Engineer: The target is a YjcQ family protein from Ruminococcus, possibly just one domain of it: MNDFTVIYRILNAFQKAMDEDSFNSDMITAERLKISENRRRKLLIQLIKNGYIENVEIKKYVDEDTPDIIFSPASTITLKGLEYLEDNSMMKKAKEVMKDIKDFIPGL

The starting binder is a nanobody, numbered sequentially along its chain: EVQLVESGGGLVQAGGSLRLSCAASGSTFRFYRRRWYRQAPGKQRELVASISIEGTTKYVDSVKGRFTISRDNAENTLYLQMNSLKPEDTAVYYCWDGGGSESDGPYWGQGTQVTVSS

Predicted complex (target, then binder):
């Protein structure tokens, strides 16, 4: 699974969580994403630093190189993340071809 | 708000084993990064083992292959299995919880004595 597909799945999980009381990080485990813990951490750090998700902390510790990613009930997708999903949904190509489709369905 | 209570320390002969436990109580049911530290008489407190939120472990070189950090998320309990104990492992062992957000924690236990006789 390439990194942009993984990024899409992470952002989609946050988007779907907007309908819930809080974000559930169990939907984006390294096992579910079929990637290593190290790659998942690096991708999450990029999403945080580049403003695709918010209210997610990068917590560093003395004497360790590997930080923790701390989710909270307030963890959510940003407008920039939503724009990414819109631009990269599989429905984007269908919209450009058909033009009569009224609504788009997220790519999950 | 998080309280940590260590147990399982004691006196053991060199080559023996002990299992330390650290029960956590408080407001959280999430398992954050946990560590075991130790402090021998006249020495600075040192990291022994760490387990991340995802379960990734790290050990100081002197205990690799002899000690195993593990956790039970359902019981909110951290463990340290100590095998092949040596007199230089004699110390007070402390449980540590990193906490959640950056303003939360860290939290320390009061420690449990481990004494390894030759």
């Amino acid at each position: 699974m390439n990194d942009f597909t993984v990024i899409y799945r992470i952002l989609n999980a946050f988007q779907k969580a907007m309908d819930e009381d809080s974000f559930n990080s169990d939907m984006i485990t390294a096992e579910r994403l079929k990637i290593s813990e190290n790659r998942r951490r690096k991708l999450l750090i990029q999403l945080i630093k580049n403003g695709y998700i918010e209210n997610v902390e990068i917590k560093k510790y003395v004497d360790e190189d590997t930080p923790d990613i701390i989710f909270s009930p307030a963890s959510t997708i940003t407008l920039k993340g939503l724009e990414y999903l819109e631009d990269n949904s599989m429905m984007k190509k269908a919209k450009e071809v058909m033009k009569d489709i009224k609504d788009f369905i997220p790519g999950l | 708000e998080v309280q940590l209570v260590e147990s399982g320390g004691g006196l053991v002969q060199a080559g023996g084993s002990l299992r330390l436990s650290c029960a956590a109580s408080g407001s959280t049911f999430r398992f954050y990064r946990r560590r075991w530290y130790r402090q021998a008489p006249g020495k600075q407190r040192e990291l022994v083992a760490s387990i991340s939120i995802e379960g990734t472990t790290k050990y100081v070189d002197s205990v690799k292959g002899r000690f195993t950090i593990s956790r039970d998320n359902a019981e909110n309990t951290l463990y340290l299995q100590m095998n092949s104990l040596k007199p230089e492992d004699t110390a007070v062992y402390y449980c540590w919880d990193g906490g959640g957000s950056e303003s939360d924690g860290p939290y320390w236990g009061q420690g449990t004595q481990v004494t390894v006789s030759s």

Analyst: All structures and binding outcomes here are computed, not measured.

Engineer: The first trial makes T56S and E102Y in the binder. Would this variant hurt its grip on the target?

Analyst: No, it is predicted to improve it, and becomes the current lead. Position 56 in CDR2 has no steady contact before or after. In CDR3, E102's backbone hydrogen bond to target E57 goes, and Y102 finds no lasting partner. Instead, binder S101 bonds to E57 through backbone and side chain, while it and binder D104 release target K59. Binder I53 also settles against target I70. Removing a negative charge near E57 may help, but neither mutation is tested alone.

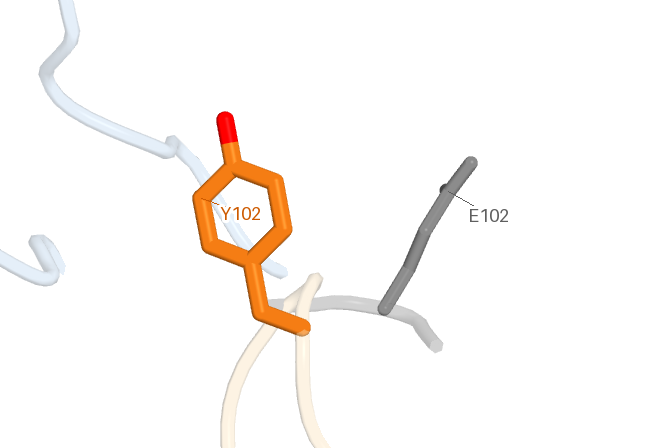
E102Y, with the old binder laid onto the new pose: the old side chain is gray and the new one orange, while target residues, blue in the close-ups, are too distant to appear. In every panel, a dashed line is a polar contact in that particular model; some don't hold up in repeat predictions, and the text doesn't count them.

Engineer: Do R33N, I53W and S101K together leave binding intact?

Analyst: No, predicted binding is badly impaired, with no reliable pose. In the lead, R33 in CDR1 lies against target Y61 and forms salt bridges with E64 and D68. Binder I53 rests on target D68 and I70, and binder S101 bonds to E57. A short, neutral asparagine cannot replace those salt bridges, and tryptophan may crowd its site, but the effects can't be separated.

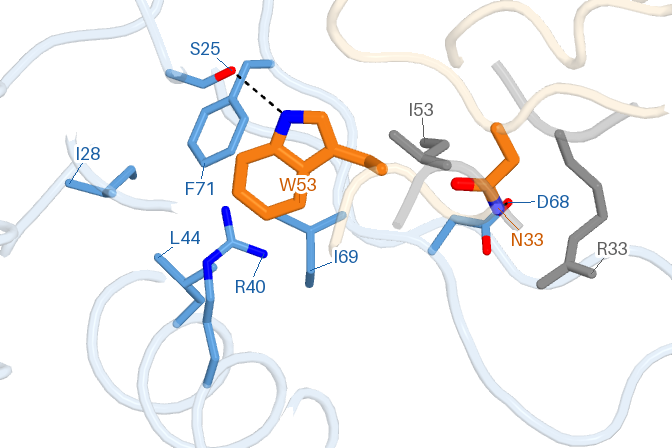
I53W and R33N, with target residues including R40, D68, I69 and F71.

Engineer: Is binding preserved in the F29M variant?

Analyst: No, the prediction drops sharply. Neither phenylalanine nor methionine at this CDR1 position touches the target steadily, so contacts don't explain it. The ring might support the loop's shape.

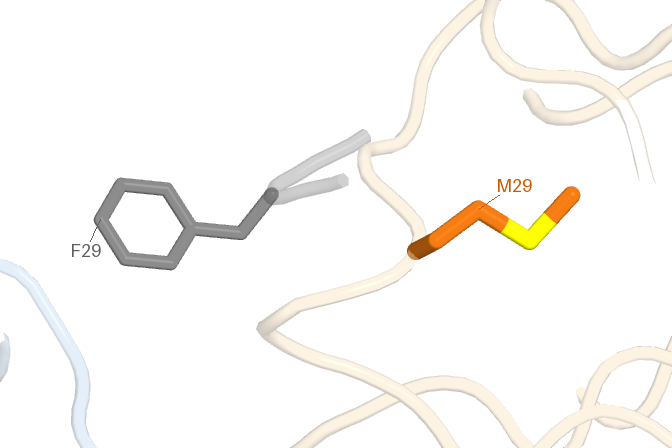
F29M, with the old binder laid onto the new pose and no target residue near enough to draw.

Engineer: Does Y32F improve complementarity at the interface?

Analyst: No, predicted binding is about unchanged, so the lead stays. Both rings at this CDR1 position sit against target I70. That side chain is nonpolar, which fits the tyrosine hydroxyl being dispensable.

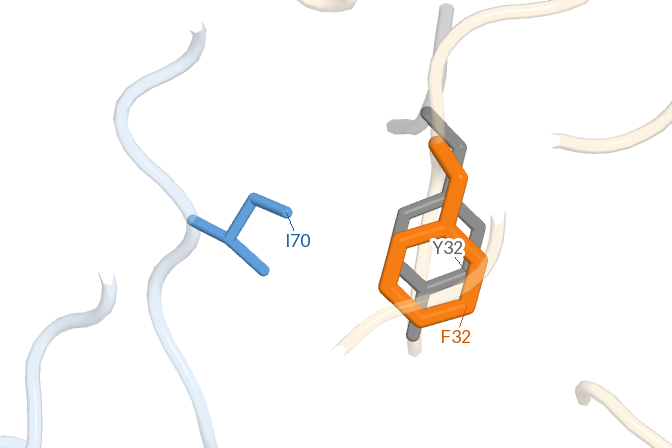
Y32F beside target I70.

Engineer: Would F29M combined with K58H hurt the binder's grip?

Analyst: Yes, it is predicted to weaken binding greatly, leaving no dependable pose. K58 in CDR2 donates a hydrogen bond to the backbone of target D63, which the shorter histidine may not reach. But F29M is already damaging alone, so this says little about histidine.

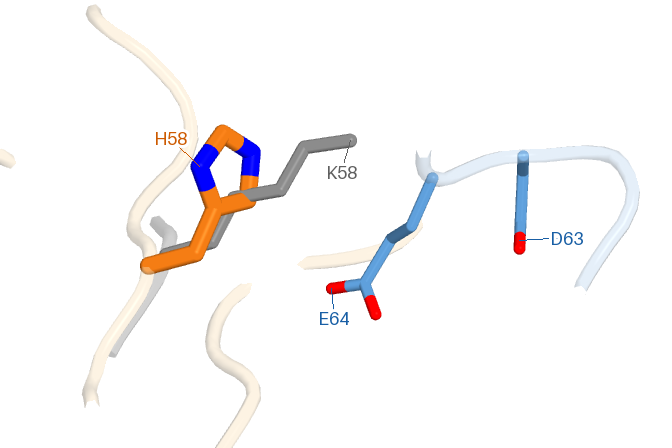
K58H with target D63 and E64.

Engineer: Do K58N and W96Y leave binding intact?

Analyst: No, they severely impair modelled binding, and the pose becomes uncertain. Asparagine lacks the reach and charge that K58 brings to the acidic loop around target D63. In CDR3, tyrosine offers less surface than W96 lays against target Y61. Either could be responsible.

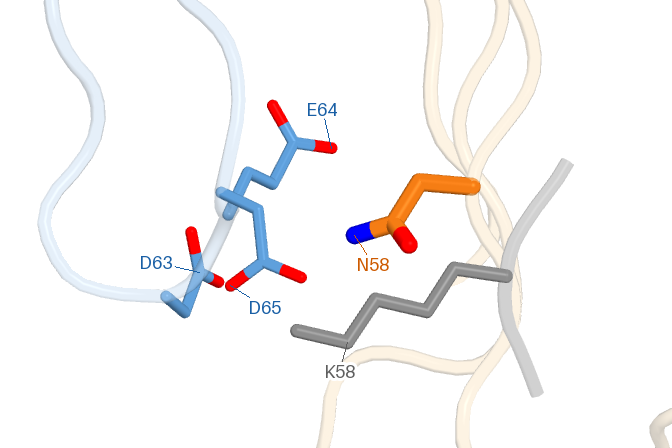
K58N with target D63, E64 and D65.

Engineer: Is binding preserved in the I53V variant?

Analyst: Yes, essentially preserved in the prediction, and the lead is unchanged. The smaller valine in CDR2 still touches target D68 but no longer reaches I70, so that contact seems to contribute little.

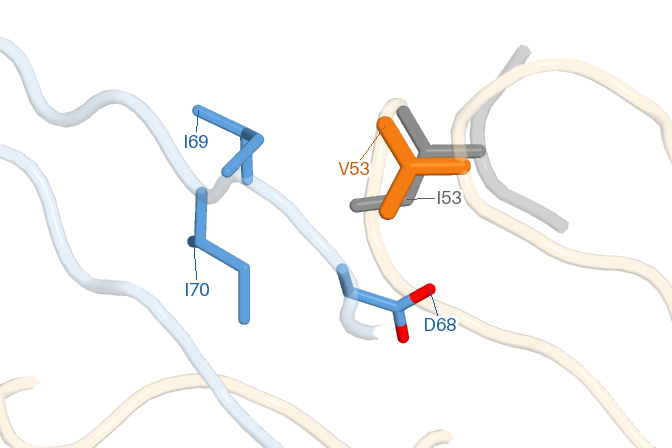
I53V with target D68, I69 and I70.

Engineer: Does S101K on its own improve complementarity?

Analyst: Yes, predicted binding improves, making this the current lead. Lysine keeps the backbone hydrogen bond to target E57 and trades serine's side-chain bond for packing against that residue. Its positive charge plausibly suits the glutamate, although no salt bridge appears there. Elsewhere, binder K58 gains one with target E64. This also points to R33N or I53W as the trouble in the earlier triple.

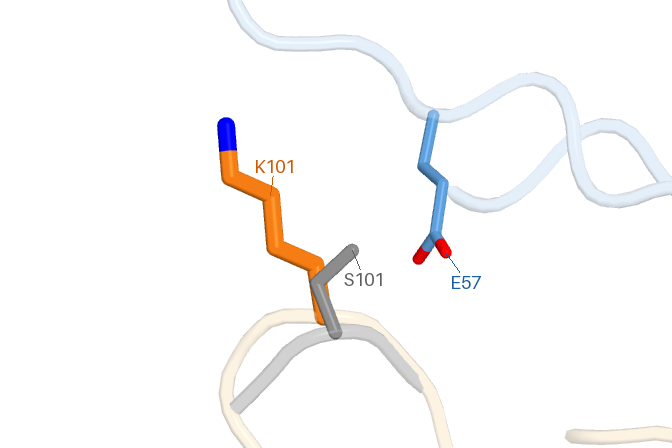
S101K beside target E57.

Engineer: Would R35Y with E54Y hurt the binder's grip?

Analyst: Yes, predicted binding is far weaker, with no trustworthy pose. R35 in CDR1 forms salt bridges with target D63 and E64. E54 in CDR2 pairs with target R40, though it also presses against the like-charged E37. Tyrosines would remove that repulsion, but the salt bridges on both sides would go with it.

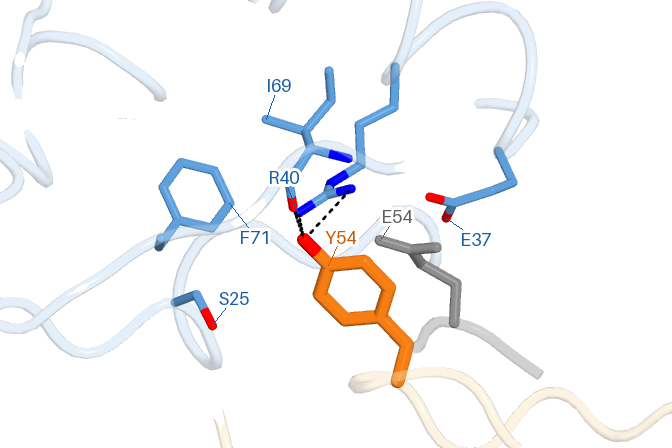
E54Y with target residues including E37, R40 and F71.

Engineer: Does R35N alone leave binding intact?

Analyst: No, it sharply impairs predicted binding, and no convincing pose remains. This isolates position 35. Asparagine is polar but short and uncharged, so target D63 and E64 apparently need more than a hydrogen-bonding group. Losing the arginine could also account for the preceding trial, leaving E54Y unresolved.

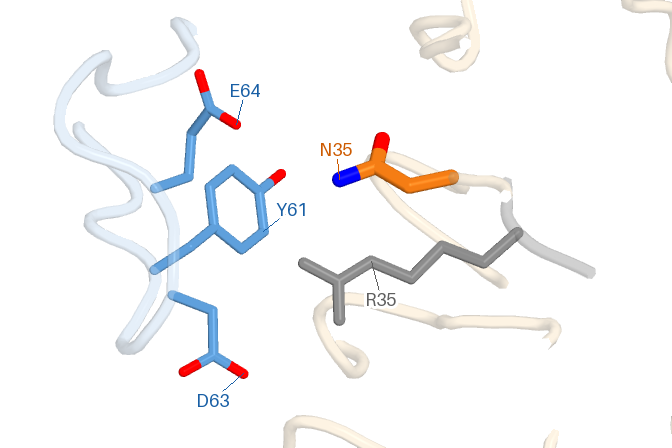
R35N with target Y61, D63 and E64.

Engineer: Is binding preserved with R30G, S52T and K58Y?

Analyst: No, it's greatly reduced in the model, and the binder adopts another pose. R30 in CDR1 bonds to the backbone of target F71 and lies against F71 and S72. Binder S52 only grazes target D68, while binder K58 holds D63 and E64. None of the replacements makes steady contact. Losing the lysine's charge is one plausible cause, and glycine could also loosen CDR1.

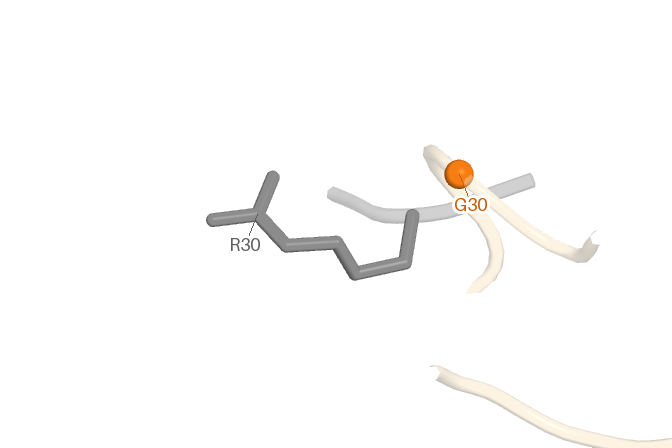
R30G, with the old binder laid onto the new pose and no target residue within drawing range.

Engineer: Do R30K, Y32Q and I53R improve complementarity?

Analyst: Yes, computed binding improves, and all three enter the current lead. Their own contacts don't explain it: K30 gives up arginine's hold on target F71 and S72, Q32 rests on I70 as tyrosine does, and R53 loses isoleucine's faint touches on D68, I69 and I70.

The new contacts come from binder Y102, which now lies against target N55 and bonds to the backbones of N55 and V56. Meanwhile, binder R33 stops packing against target D68, and binder G99 loses its backbone bond to K59. A better-seated CDR3 may be the benefit, but no single mutation can take the credit.

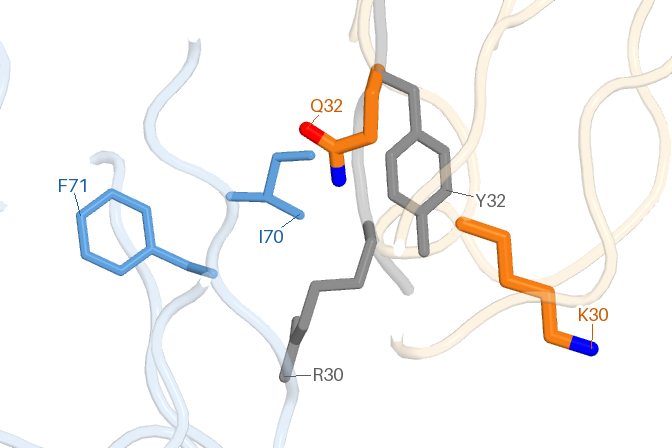
R30K and Y32Q near target I70 and F71, with the old binder laid onto the new pose.

Engineer: Would K58Y with K101S hurt the binder's grip?

Analyst: Yes, the prediction is much weaker and gives no reliable pose. Tyrosine cannot reproduce K58's salt bridge with target E64 and may miss the D63 backbone. Serine undoes the favorable lysine against target E57. Earlier leads dock with S101, which casts suspicion on K58Y, though the background has since changed.

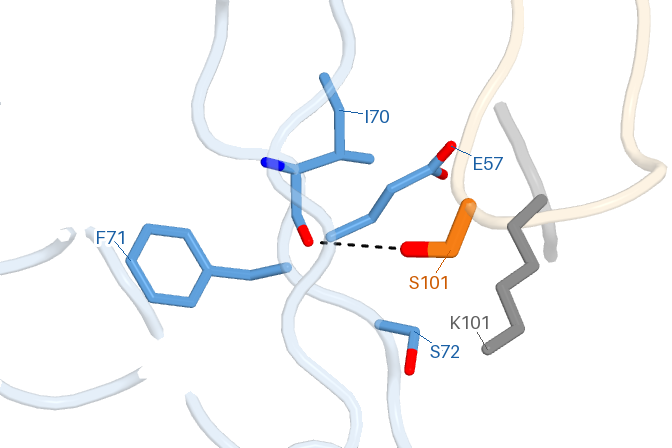
K101S with target E57, I70, F71 and S72.

Engineer: Do S50D and K101H leave binding intact?

Analyst: No, predicted binding suffers heavily, and the pose is unresolved. S50 in CDR2 hydrogen-bonds to target E64, so aspartate would put one negative charge beside another. Histidine, shorter and mostly neutral, may also suit target E57 less well than K101. Their shares are unknown.

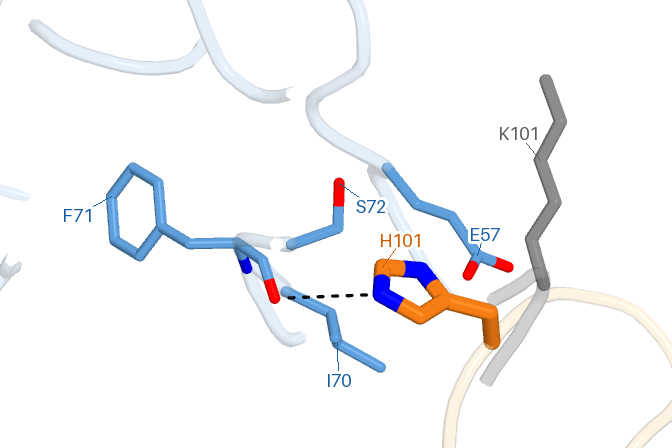
K101H with target E57, I70, F71 and S72.

Engineer: Is binding preserved with R33K, S52R and Y102L?

Analyst: No, it's predicted to fall steeply, without a credible pose. Lysine keeps R33's charge but lacks the broad, flat group that spans target E64 and D68 beside Y61. Arginine adds bulk where binder S52 just brushes D68. Leucine has neither the ring nor the hydroxyl of Y102, which engages target N55, V56 and S72. Any of these could contribute.

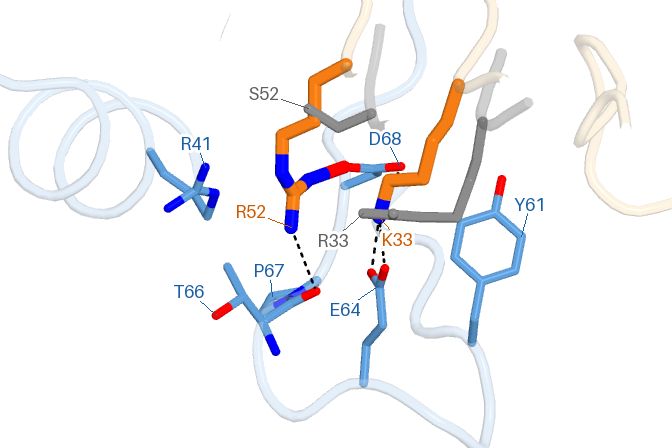
R33K and S52R with target residues including Y61, E64 and D68.

Engineer: Does G98A improve complementarity?

Analyst: No, modelled binding worsens greatly, and the binder has no clear placement. G98 in CDR3 bonds through its backbone to target K59. Alanine could make the same bond in principle, so its methyl group may crowd the site or disfavor a backbone shape that glycine allows.

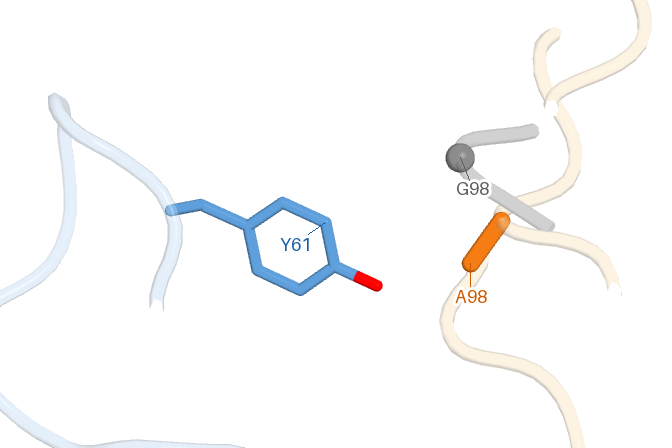
G98A near target Y61.

Engineer: Would S50T hurt the binder's grip?

Analyst: Yes, it is expected to weaken binding greatly, with no dependable pose. Threonine retains a hydroxyl like the one S50 offers target E64. Its extra methyl may not fit, or may turn that hydroxyl away.

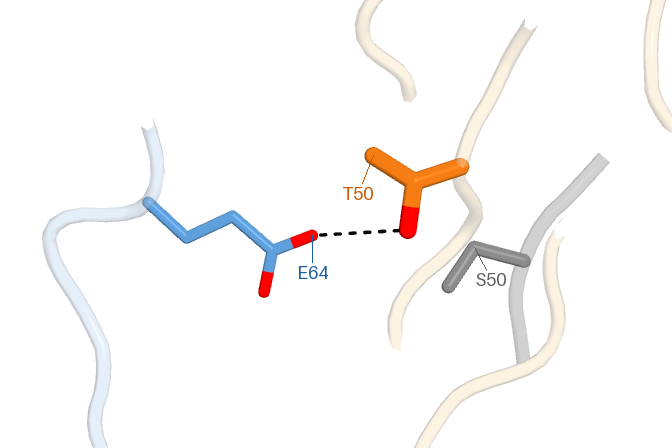
S50T beside target E64.

Engineer: Does G99W leave binding intact?

Analyst: No, it strongly impairs predicted binding and shifts the pose. G99 in CDR3 skims target K59, Y61 and I70, and tryptophan merely grazes the latter two. Binder G98 loses its bond to target K59, Y102 its bond to target V56, and R35 its salt bridge with target D63. The large ring seems to displace the binder without finding a pocket.

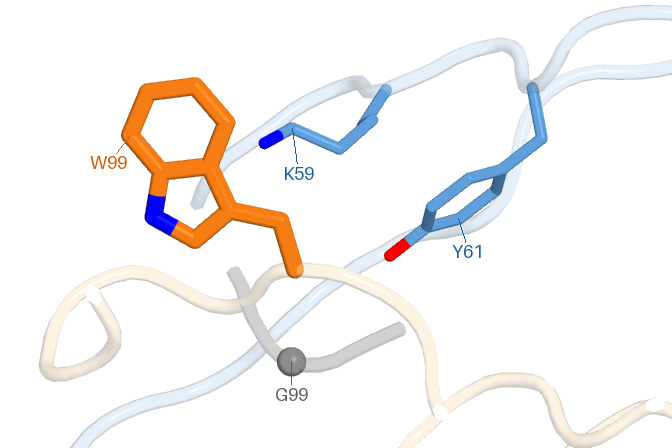
G99W with target K59 and Y61.

Engineer: Is binding preserved in the S50K variant?

Analyst: No, it's much reduced in the prediction, with no reliable pose. A positive charge might seem a good replacement for serine's hydrogen bond to target E64, but binder R33, R35 and K58 already surround that glutamate. Together with the threonine and aspartate variants, this suggests room for only a very small side chain.

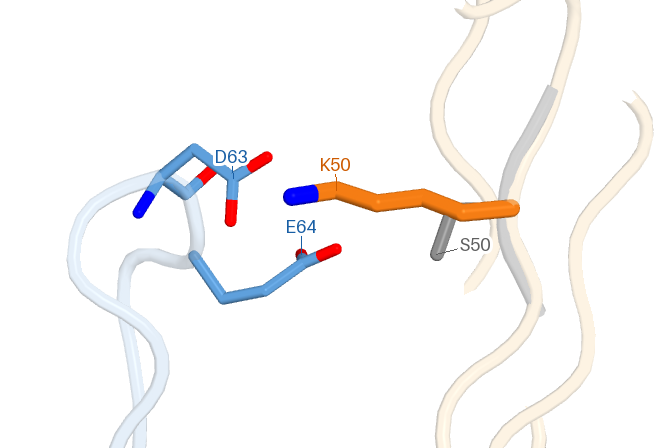
S50K near target D63 and E64, with the variant laid onto the earlier design's pose.

Engineer: Which design comes out best overall?

Analyst: The current lead, carrying R30K, Y32Q, I53R, T56S, S101K and E102Y. It is predicted to bind far better than the start, with moderate confidence in its interface: EVQLVESGGGLVQAGGSLRLSCAASGSTFKFQRRRWYRQAPGKQRELVASISREGSTKYVDSVKGRFTISRDNAENTLYLQMNSLKPEDTAVYYCWDGGGKYSDGPYWGQGTQVTVSS

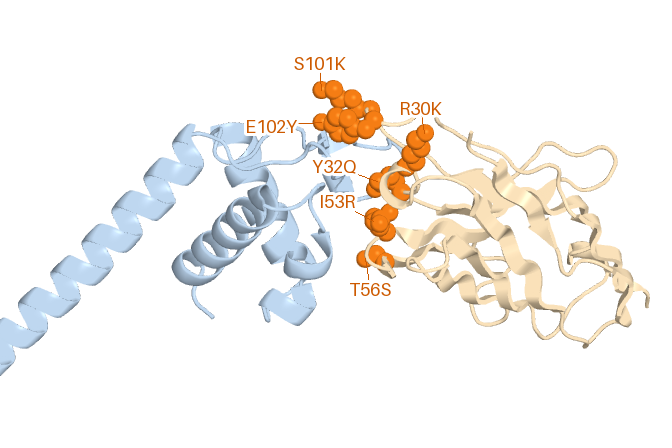
The final complex, with the target pale blue, the binder pale orange and side chains that differ from the start as orange spheres.

Engineer: So what does this target want from a binder?

Analyst: The predictions favor long, positive side chains around the target's acidic D63, E64 and D68. Binder R35 has the most direct evidence, while R33 and K58 are changed only alongside other positions. Within that cluster, they favor a small serine at binder position 50.

In CDR3, they favor glycines at 98 and 99 beside target K59, lysine at 101 against E57, and probably tyrosine at 102 along N55 and V56. Binder W96 against target Y61 and E54 paired with target R40 belong to the modelled interface, though neither is tested alone. Phenylalanine is preferred at binder position 29, where it ends up against target S72 and P73. Binder positions 32 and 53 are more forgiving, and 30 accepts lysine.

The changes to avoid, by these predictions, are neutralizing the positive cluster, replacing F29 with methionine, and adding bulk at 50, 98 or 99. At 50 and 98, even one methyl group is too much.